# Side-chain choices in a nanobody against a Lactobacillus PRD domain-containing protein

The target is a PRD domain-containing protein from Lactobacillus: MQITNLISGIISIIQFQYKLTLDTNSFNYSRFITHLRILLVRLLRNHPNPNQKLDPSLLSFMKIKYNKAYDTAERIATYLHSKMGWTLDSDDKFYLVLHIFRVTSRQEK

The starting nanobody, numbered sequentially along its chain: DVQLVESGGGLVQPGGSLRLSCAASESIADALIMAWYRQGPGEQRELVAVIIFDVDIYYADSVKGRFTISRDNAKNMVYLLMSNLRPEDTAVYYCNRFRGGPWGQGTQVTVSS

Computed backbone of the complex, before any changes:
Amino acid sequence: MQITNLISGIISIIQFQYKLTLDTNSFNYSRFITHLRILLVRLLRNHPNPNQKLDPSLLSFMKIKYNKAYDTAERIATYLHSKMGWTLDSDDKFYLVLHIFRVTSRQEK
Amino acid sequence: DVQLVESGGGLVQPGGSLRLSCAASESIADALIMAWYRQGPGEQRELVAVIIFDVDIYYADSVKGRFTISRDNAKNMVYLLMSNLRPEDTAVYYCNRFRGGPWGQGTQVTVSS
């Protein structure tokens, strides 16, 4: 399935960037996959992002605070653009940053 | 939609303290971000403080060291503890969530001698 293949690619990018293997049995991993599916299905169906636009000052803060997760999200955005021609808006990218950080934070100890 | 109601504002003297509260109509436990904003007279609304995952906190430079954001997920509350208040902190204060609904009414903070 196309969505499943995209998710596998996203997971590979994260694991490469963090030099770790995600715990696929963890609650945070399950939650991450759920949010990824919702995002990718919406993009595949070309449905508009229903959320309000992100405050620019918060985005700037997030780039600094979550630098590694932000860099990883940019690589994922490039991957999705290469595979599907999609462009993530800043709101979707920012949500991806937070979920990457959450799923990796317990792995980097 | 989660409804957010701000309270706790008032008139205080410079150097004083206030604790603002933000009551949510539904659980905020799954909200990744909660934030406080303020809008002074004739100014644009600006970000004041952010709490992410209940642990990571950002403050605007103008309030760093004087303001403290916190949240209580069990009570569906977000707080802003303001100390050593200055006249330039005079504003209507709003809470919101990152992917939240419309702005609430806010709560007025006036710092004046």

Every structure and outcome here is a computed prediction, and none rests on a measurement.

## Binder positions 53 and 99

Round 1, F53S/R99G, is predicted to bind worse than the starting design, which remains the baseline. In CDR2, F53 rests against target L98, F101 and R102. In CDR3, R99 contacts target N51 and Y95 and forms salt bridges with target D91 and D92. The variant cannot be placed reliably, and either lost side chain could be responsible.

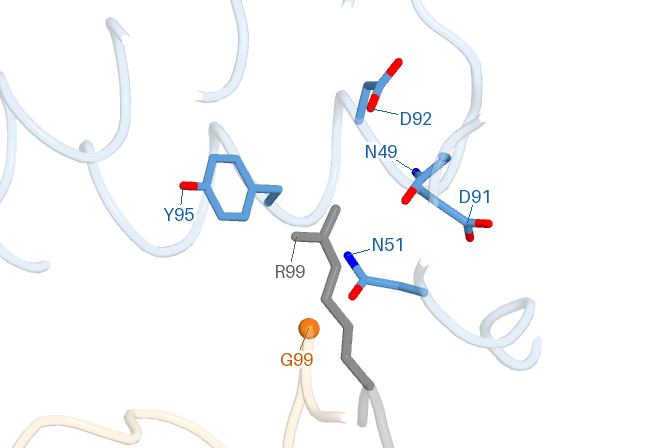
R99G, with the old side chain gray, the new one orange, and target residues including D91, D92 and Y95 blue. These views use one predicted model apiece and draw its polar contacts as dashes; the text goes by what most predictions agree on, which may be fewer bonds.

## Binder positions 56 and 32

In round 2, D56E is predicted to diminish binding sharply. D56, in CDR2, makes a salt bridge with target K65 and a hydrogen bond to target Y66. Glutamate keeps the charge but adds a methylene, and no dependable pose results. The likely lesson is that the carboxylate's reach matters here.

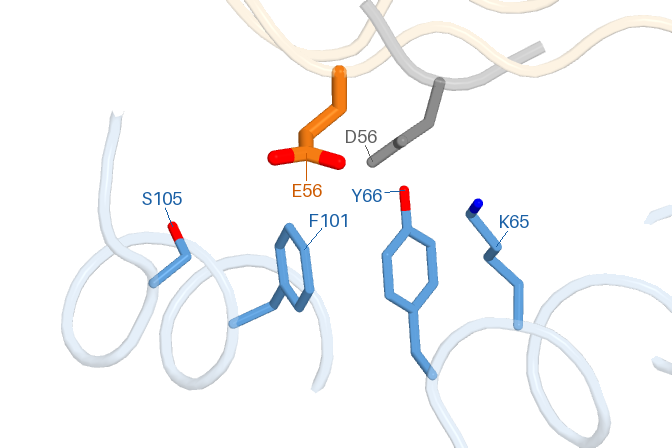
D56E beside target K65, Y66 and F101.

Round 3, L32Y/D56E, is also predicted to bind much worse. L32, in CDR1, lies against target Y95, L98 and H99, while the new contacts are uncertain. Since D56E alone is so costly, this says little about tyrosine.

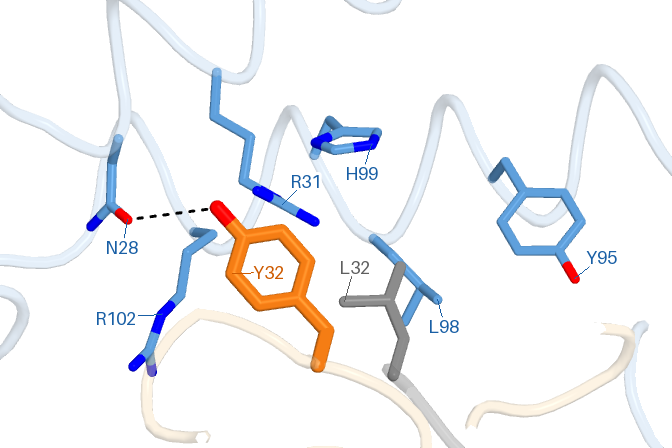
L32Y near target R31, Y95, L98 and H99.

L32V, in round 4, is predicted to bind worse. The shorter valine may not reach the helical patch that leucine covers, though the model is too uncertain to confirm that.

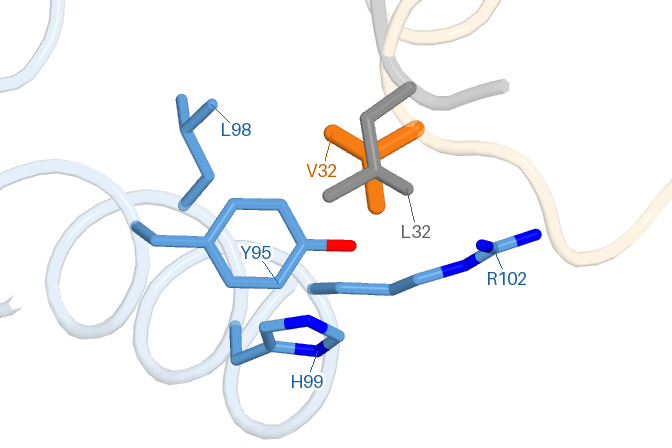
L32V with target Y95, L98, H99 and R102.

## CDR2 around target F61

Round 5 tries Y58L, which is predicted to diminish binding greatly. The binder's Y58 leans on target F61, pairing two aromatic rings. Leucine is hydrophobic but lacks that flat face, which may be why the complex has no clear arrangement.

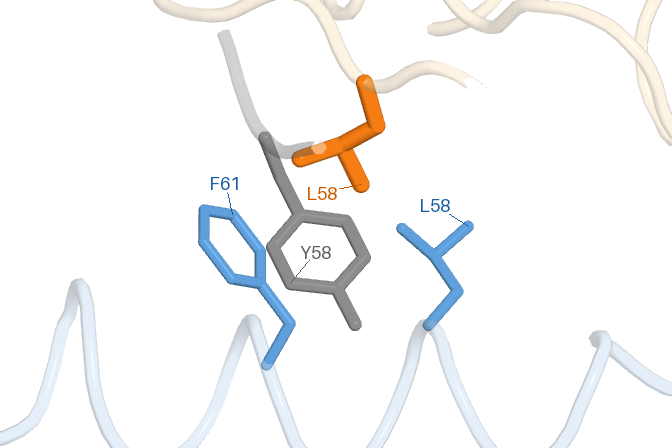
Y58L next to target L58 and F61.

With I52W/Y58M in round 6, the design is predicted to bind far worse. The binder's I52 sits against target F61 and Y66. Tryptophan could crowd that spot, while methionine removes the ring at binder position 58. Without a trustworthy pose, both explanations stay open.

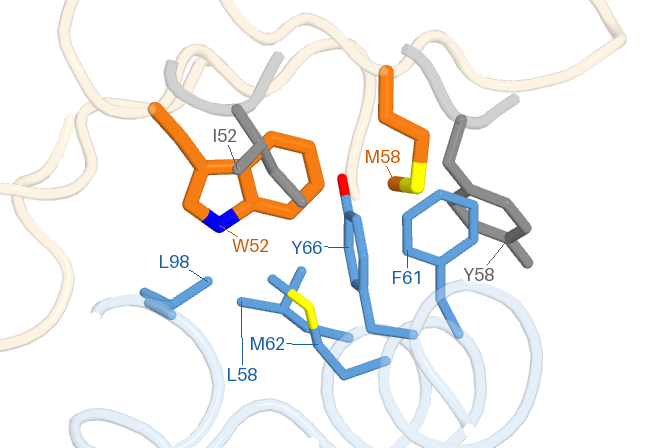
I52W/Y58M among target L58, F61, M62 and Y66.

## Across CDR1 and CDR2

Round 7, L32F/D56G, is predicted to bind much worse. Phenylalanine enlarges the CDR1 side chain, and glycine deletes the carboxylate that engages target K65 and Y66. The binder's placement is unresolved, and this pair cannot show what phenylalanine does by itself.

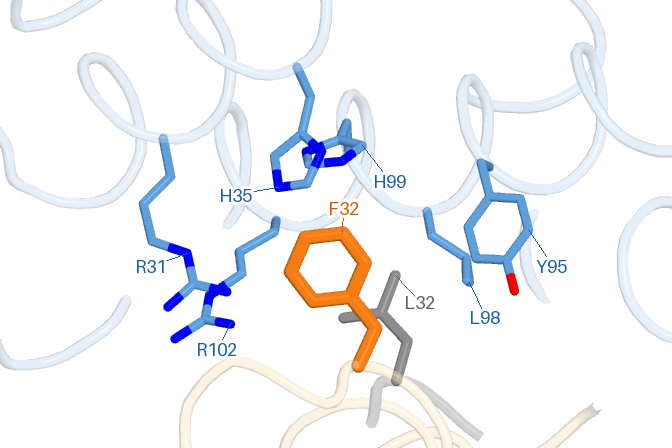
L32F near target R31, L98, H99 and R102.

In round 8, L32I/I52V is predicted to diminish binding. One replacement moves a branch point beside target L98 and H99, and the other trims a methyl group beside target F61 and Y66. No reliable contacts emerge, but as both residues stay hydrophobic, shape probably matters at one site or both.

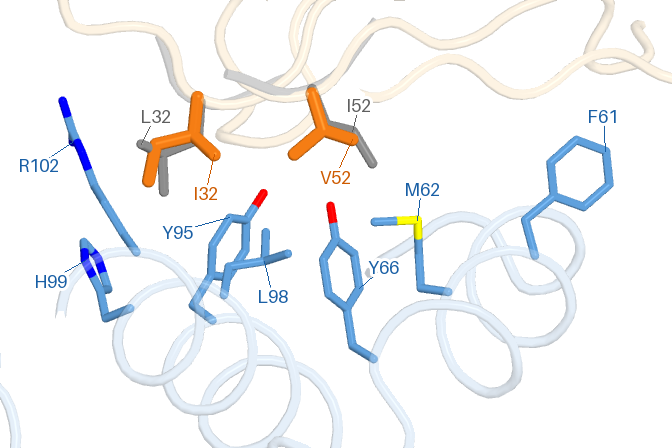
L32I/I52V with target F61, Y66, L98 and H99.

D56Y, in round 9, is predicted to bind far worse. A bulky, neutral tyrosine cannot reproduce the salt bridge to target K65, and the model finds no convincing fit. Together with D56E, this suggests the site needs both a negative charge and a short side chain.

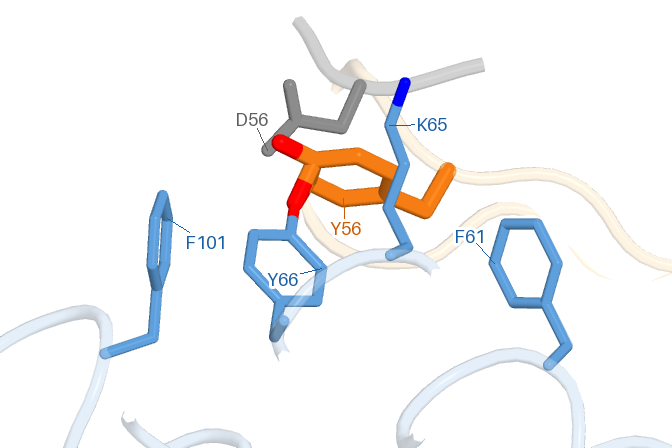
D56Y beside target F61, K65 and Y66.

Round 10 brings D56L/Y58K, which is predicted to diminish binding severely. It removes both the acid facing target K65 and the ring facing target F61. The new side chains cannot be located with confidence, but the result agrees with the single replacements at both positions.

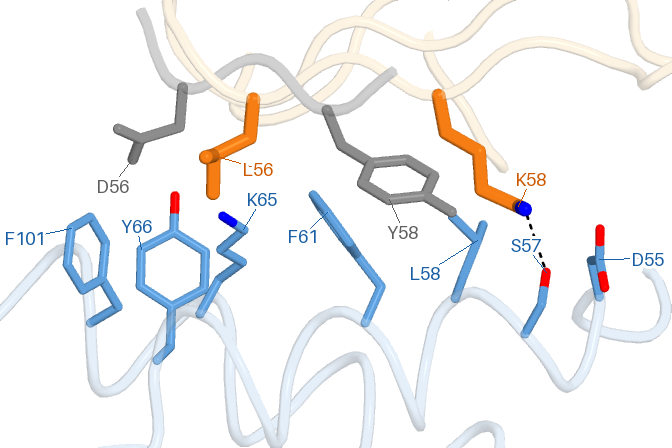
D56L/Y58K with target D55, F61, K65 and Y66.

## CDR2 along target residues 55 to 61

Round 11, V50I, is predicted to bind about as well as the baseline and is not kept. In CDR2, V50 only grazes target L58, whereas isoleucine settles against it. The binder's Y58 also gains a hydrogen bond to target S57, but its L32 loses contact with target L98. The gains and the loss may cancel.

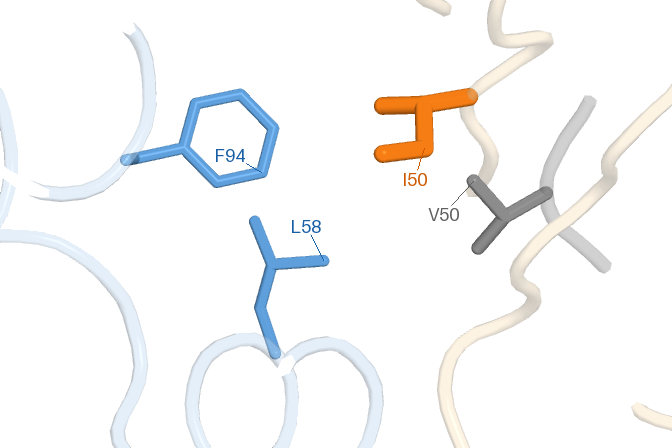
V50I beside target L58 and F94.

In round 12, I52L/Y58S is predicted to bind much worse. Both original residues touch target F61. Reshaping one and shrinking the other to a small polar group plausibly leaves that ring poorly covered, although the resulting geometry is uncertain.

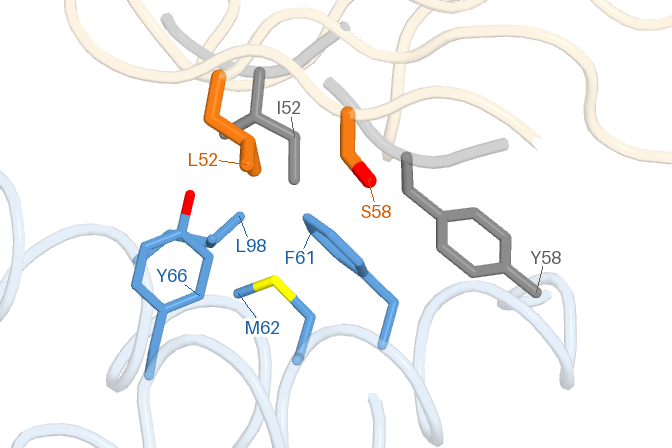
I52L/Y58S near target F61, M62 and Y66.

Y58I, in round 13, is predicted to diminish binding. Like leucine, isoleucine offers target F61 an aliphatic group in place of a ring and yields no well-defined complex. Hydrophobicity alone seems insufficient.

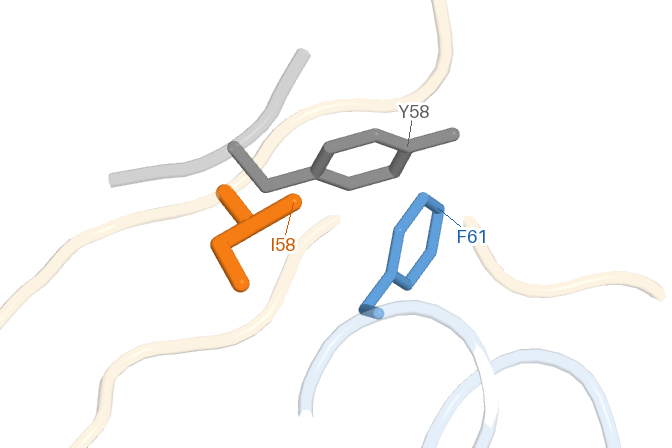
Y58I next to target F61.

Round 14, V55T/Y58W, is predicted to boost binding and becomes the baseline. Where tyrosine contacts only target F61, tryptophan spreads across target D55, S57, L58 and F61 and hydrogen bonds to that serine. Binder position 55, also in CDR2, makes no lasting contact as either valine or threonine. The broad indole is therefore the likelier cause, though neither replacement is tested alone.

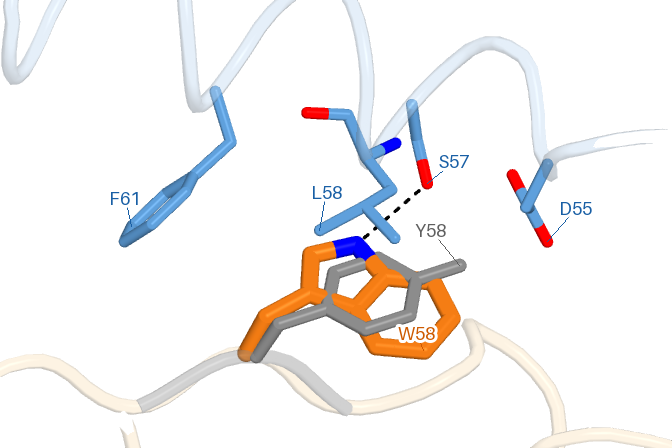
Y58W with target D55, S57, L58 and F61, the old binder overlaid on the new pose.

## The loops facing target L98 to R102

In round 15, F53D/I57M is predicted to bind worse than the new baseline. There, the binder's F53 nestles among target Y66, L98, F101 and R102. Aspartate holds none of these contacts, even with the arginine available as a partner. Binder position 57, in CDR2, only brushes target F61 before and after, so the missing ring is the more plausible explanation.

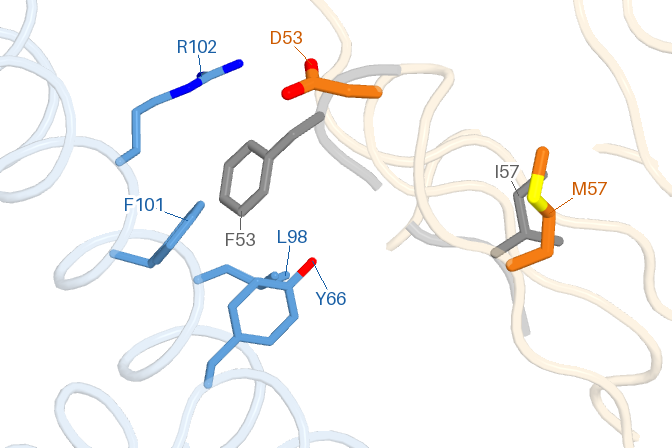
F53D/I57M with target Y66, L98, F101 and R102.

D30N/L32F, in round 16, is predicted to bind better, and both replacements join the baseline. In CDR1, D30 has a salt bridge with target R31 and a backbone hydrogen bond to target R102. N30 trades these for packing against target F27 and a backbone hydrogen bond to target R31.

F32 keeps the contacts that leucine makes at this stage, with target L98, H99 and R102, and adds target R31, while the binder's I33 loses touch with target L98. An aromatic face can suit arginine and histidine neighbors, but the credit belongs to the pair. In hindsight, D56G looks like the main problem in round 7, although the background differs.

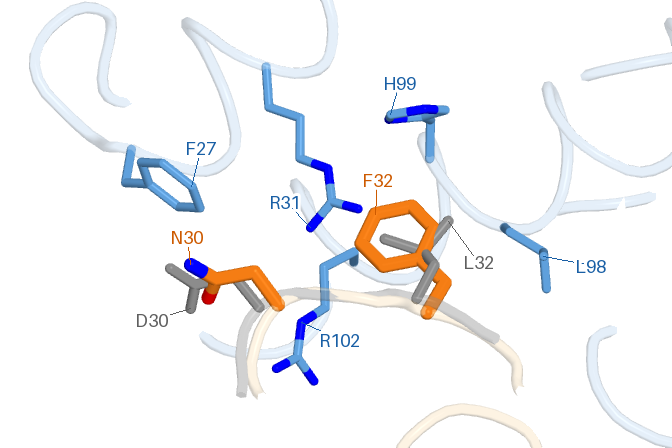
D30N/L32F among target F27, R31, L98, H99 and R102.

Round 17, F53L, is predicted to diminish binding. Leucine keeps the contact with target F101 but gives up target Y66, L98 and R102. Elsewhere, binder I33 regains target L98 and binder F32 loses target R31. Leucine appears too small to span this patch.

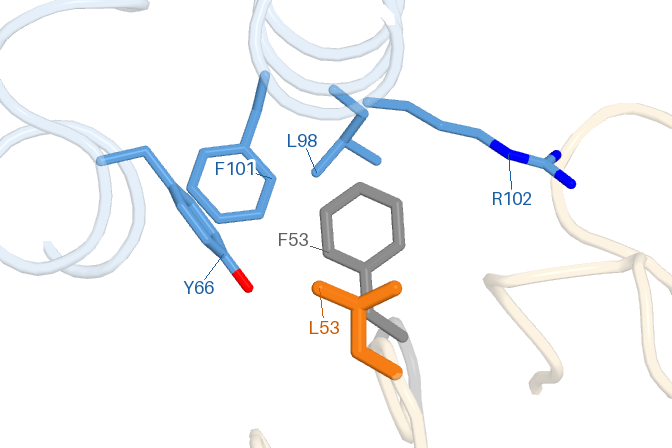
F53L beside target Y66, L98, F101 and R102.

With F53I in round 18, the design is predicted to bind far worse. Isoleucine merely skims target Y66 and F101. CDR1 loosens too, as N30 loses its contacts with target F27 and R31, and F32 parts from that same arginine. Binder I33 and F98 both pick up target L98, apparently without compensating. The ring at binder position 53 may thus help seat the neighboring loop.

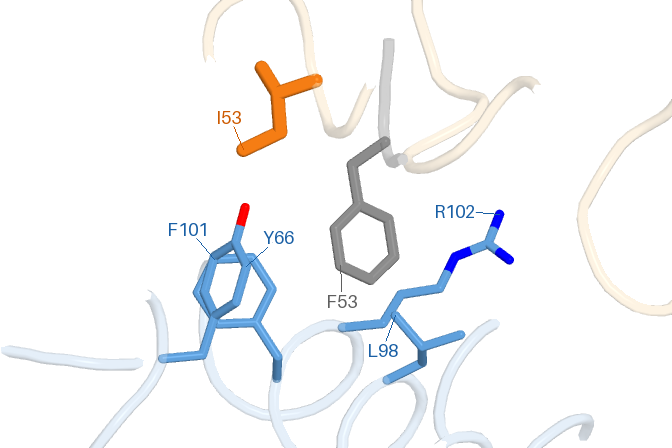
F53I beside target Y66, L98, F101 and R102.

## Position 57 in CDR2

Round 19, I57P, is predicted to boost binding and is carried forward. Proline, like isoleucine, hardly reaches target F61, so its own contacts do not explain the gain. However, binder I33 now meets target L98, and binder I52 meets target F61. Proline restricts the backbone and may hold the loop between D56 and W58 in a favorable shape.

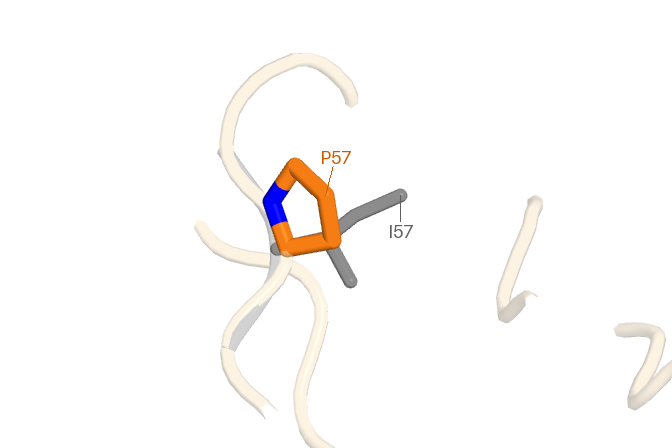
I57P, with no target residue near enough to be drawn.

## The interface as a whole

The best design carries D30N/L32F/V55T/I57P/Y58W. It is predicted to bind far better than the start, with moderate confidence in the modelled interface.

Its sequence is: DVQLVESGGGLVQPGGSLRLSCAASESIANAFIMAWYRQGPGEQRELVAVIIFDTDPWYADSVKGRFTISRDNAKNMVYLLMSNLRPEDTAVYYCNRFRGGPWGQGTQVTVSS

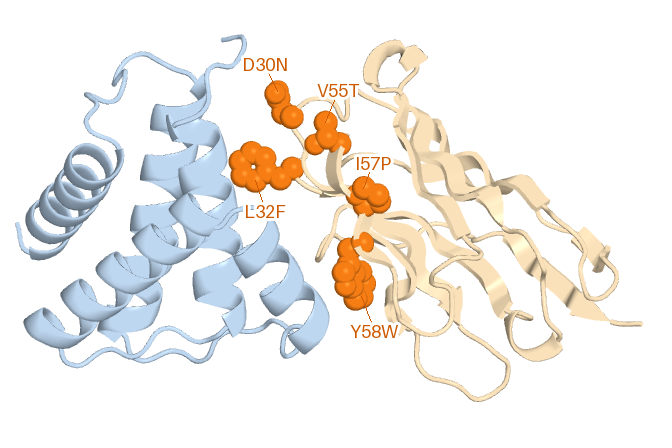
The final complex, with the target pale blue, the binder pale orange and the side chains that differ from the start as orange spheres.

The predictions favor a binder that lays aromatic rings on the target's helices, with CDR2 carrying much of the interface. They favor phenylalanine at binder position 53, spanning target Y66, L98, F101 and R102, and a short acid, aspartate, at binder position 56 for target K65 and Y66. Binder position 58 does best with a large aromatic, tryptophan, covering target L58 and F61 and hydrogen bonding to target S57. Proline is preferred at binder position 57, and isoleucine looks worth keeping at 52, though it is only ever replaced alongside another residue.

In CDR1, the favored combination is N30 with F32, reaching target F27, R31 and the patch around H99. Binder I33 and F98 add hydrophobic packing around target F94, and binder R99 pairs with target D91, but none of these is tested individually.

The replacements to avoid, according to these predictions, are non-aromatic residues at binder positions 53 and 58, and anything that lengthens or neutralizes the binder's D56, even a change as modest as glutamate.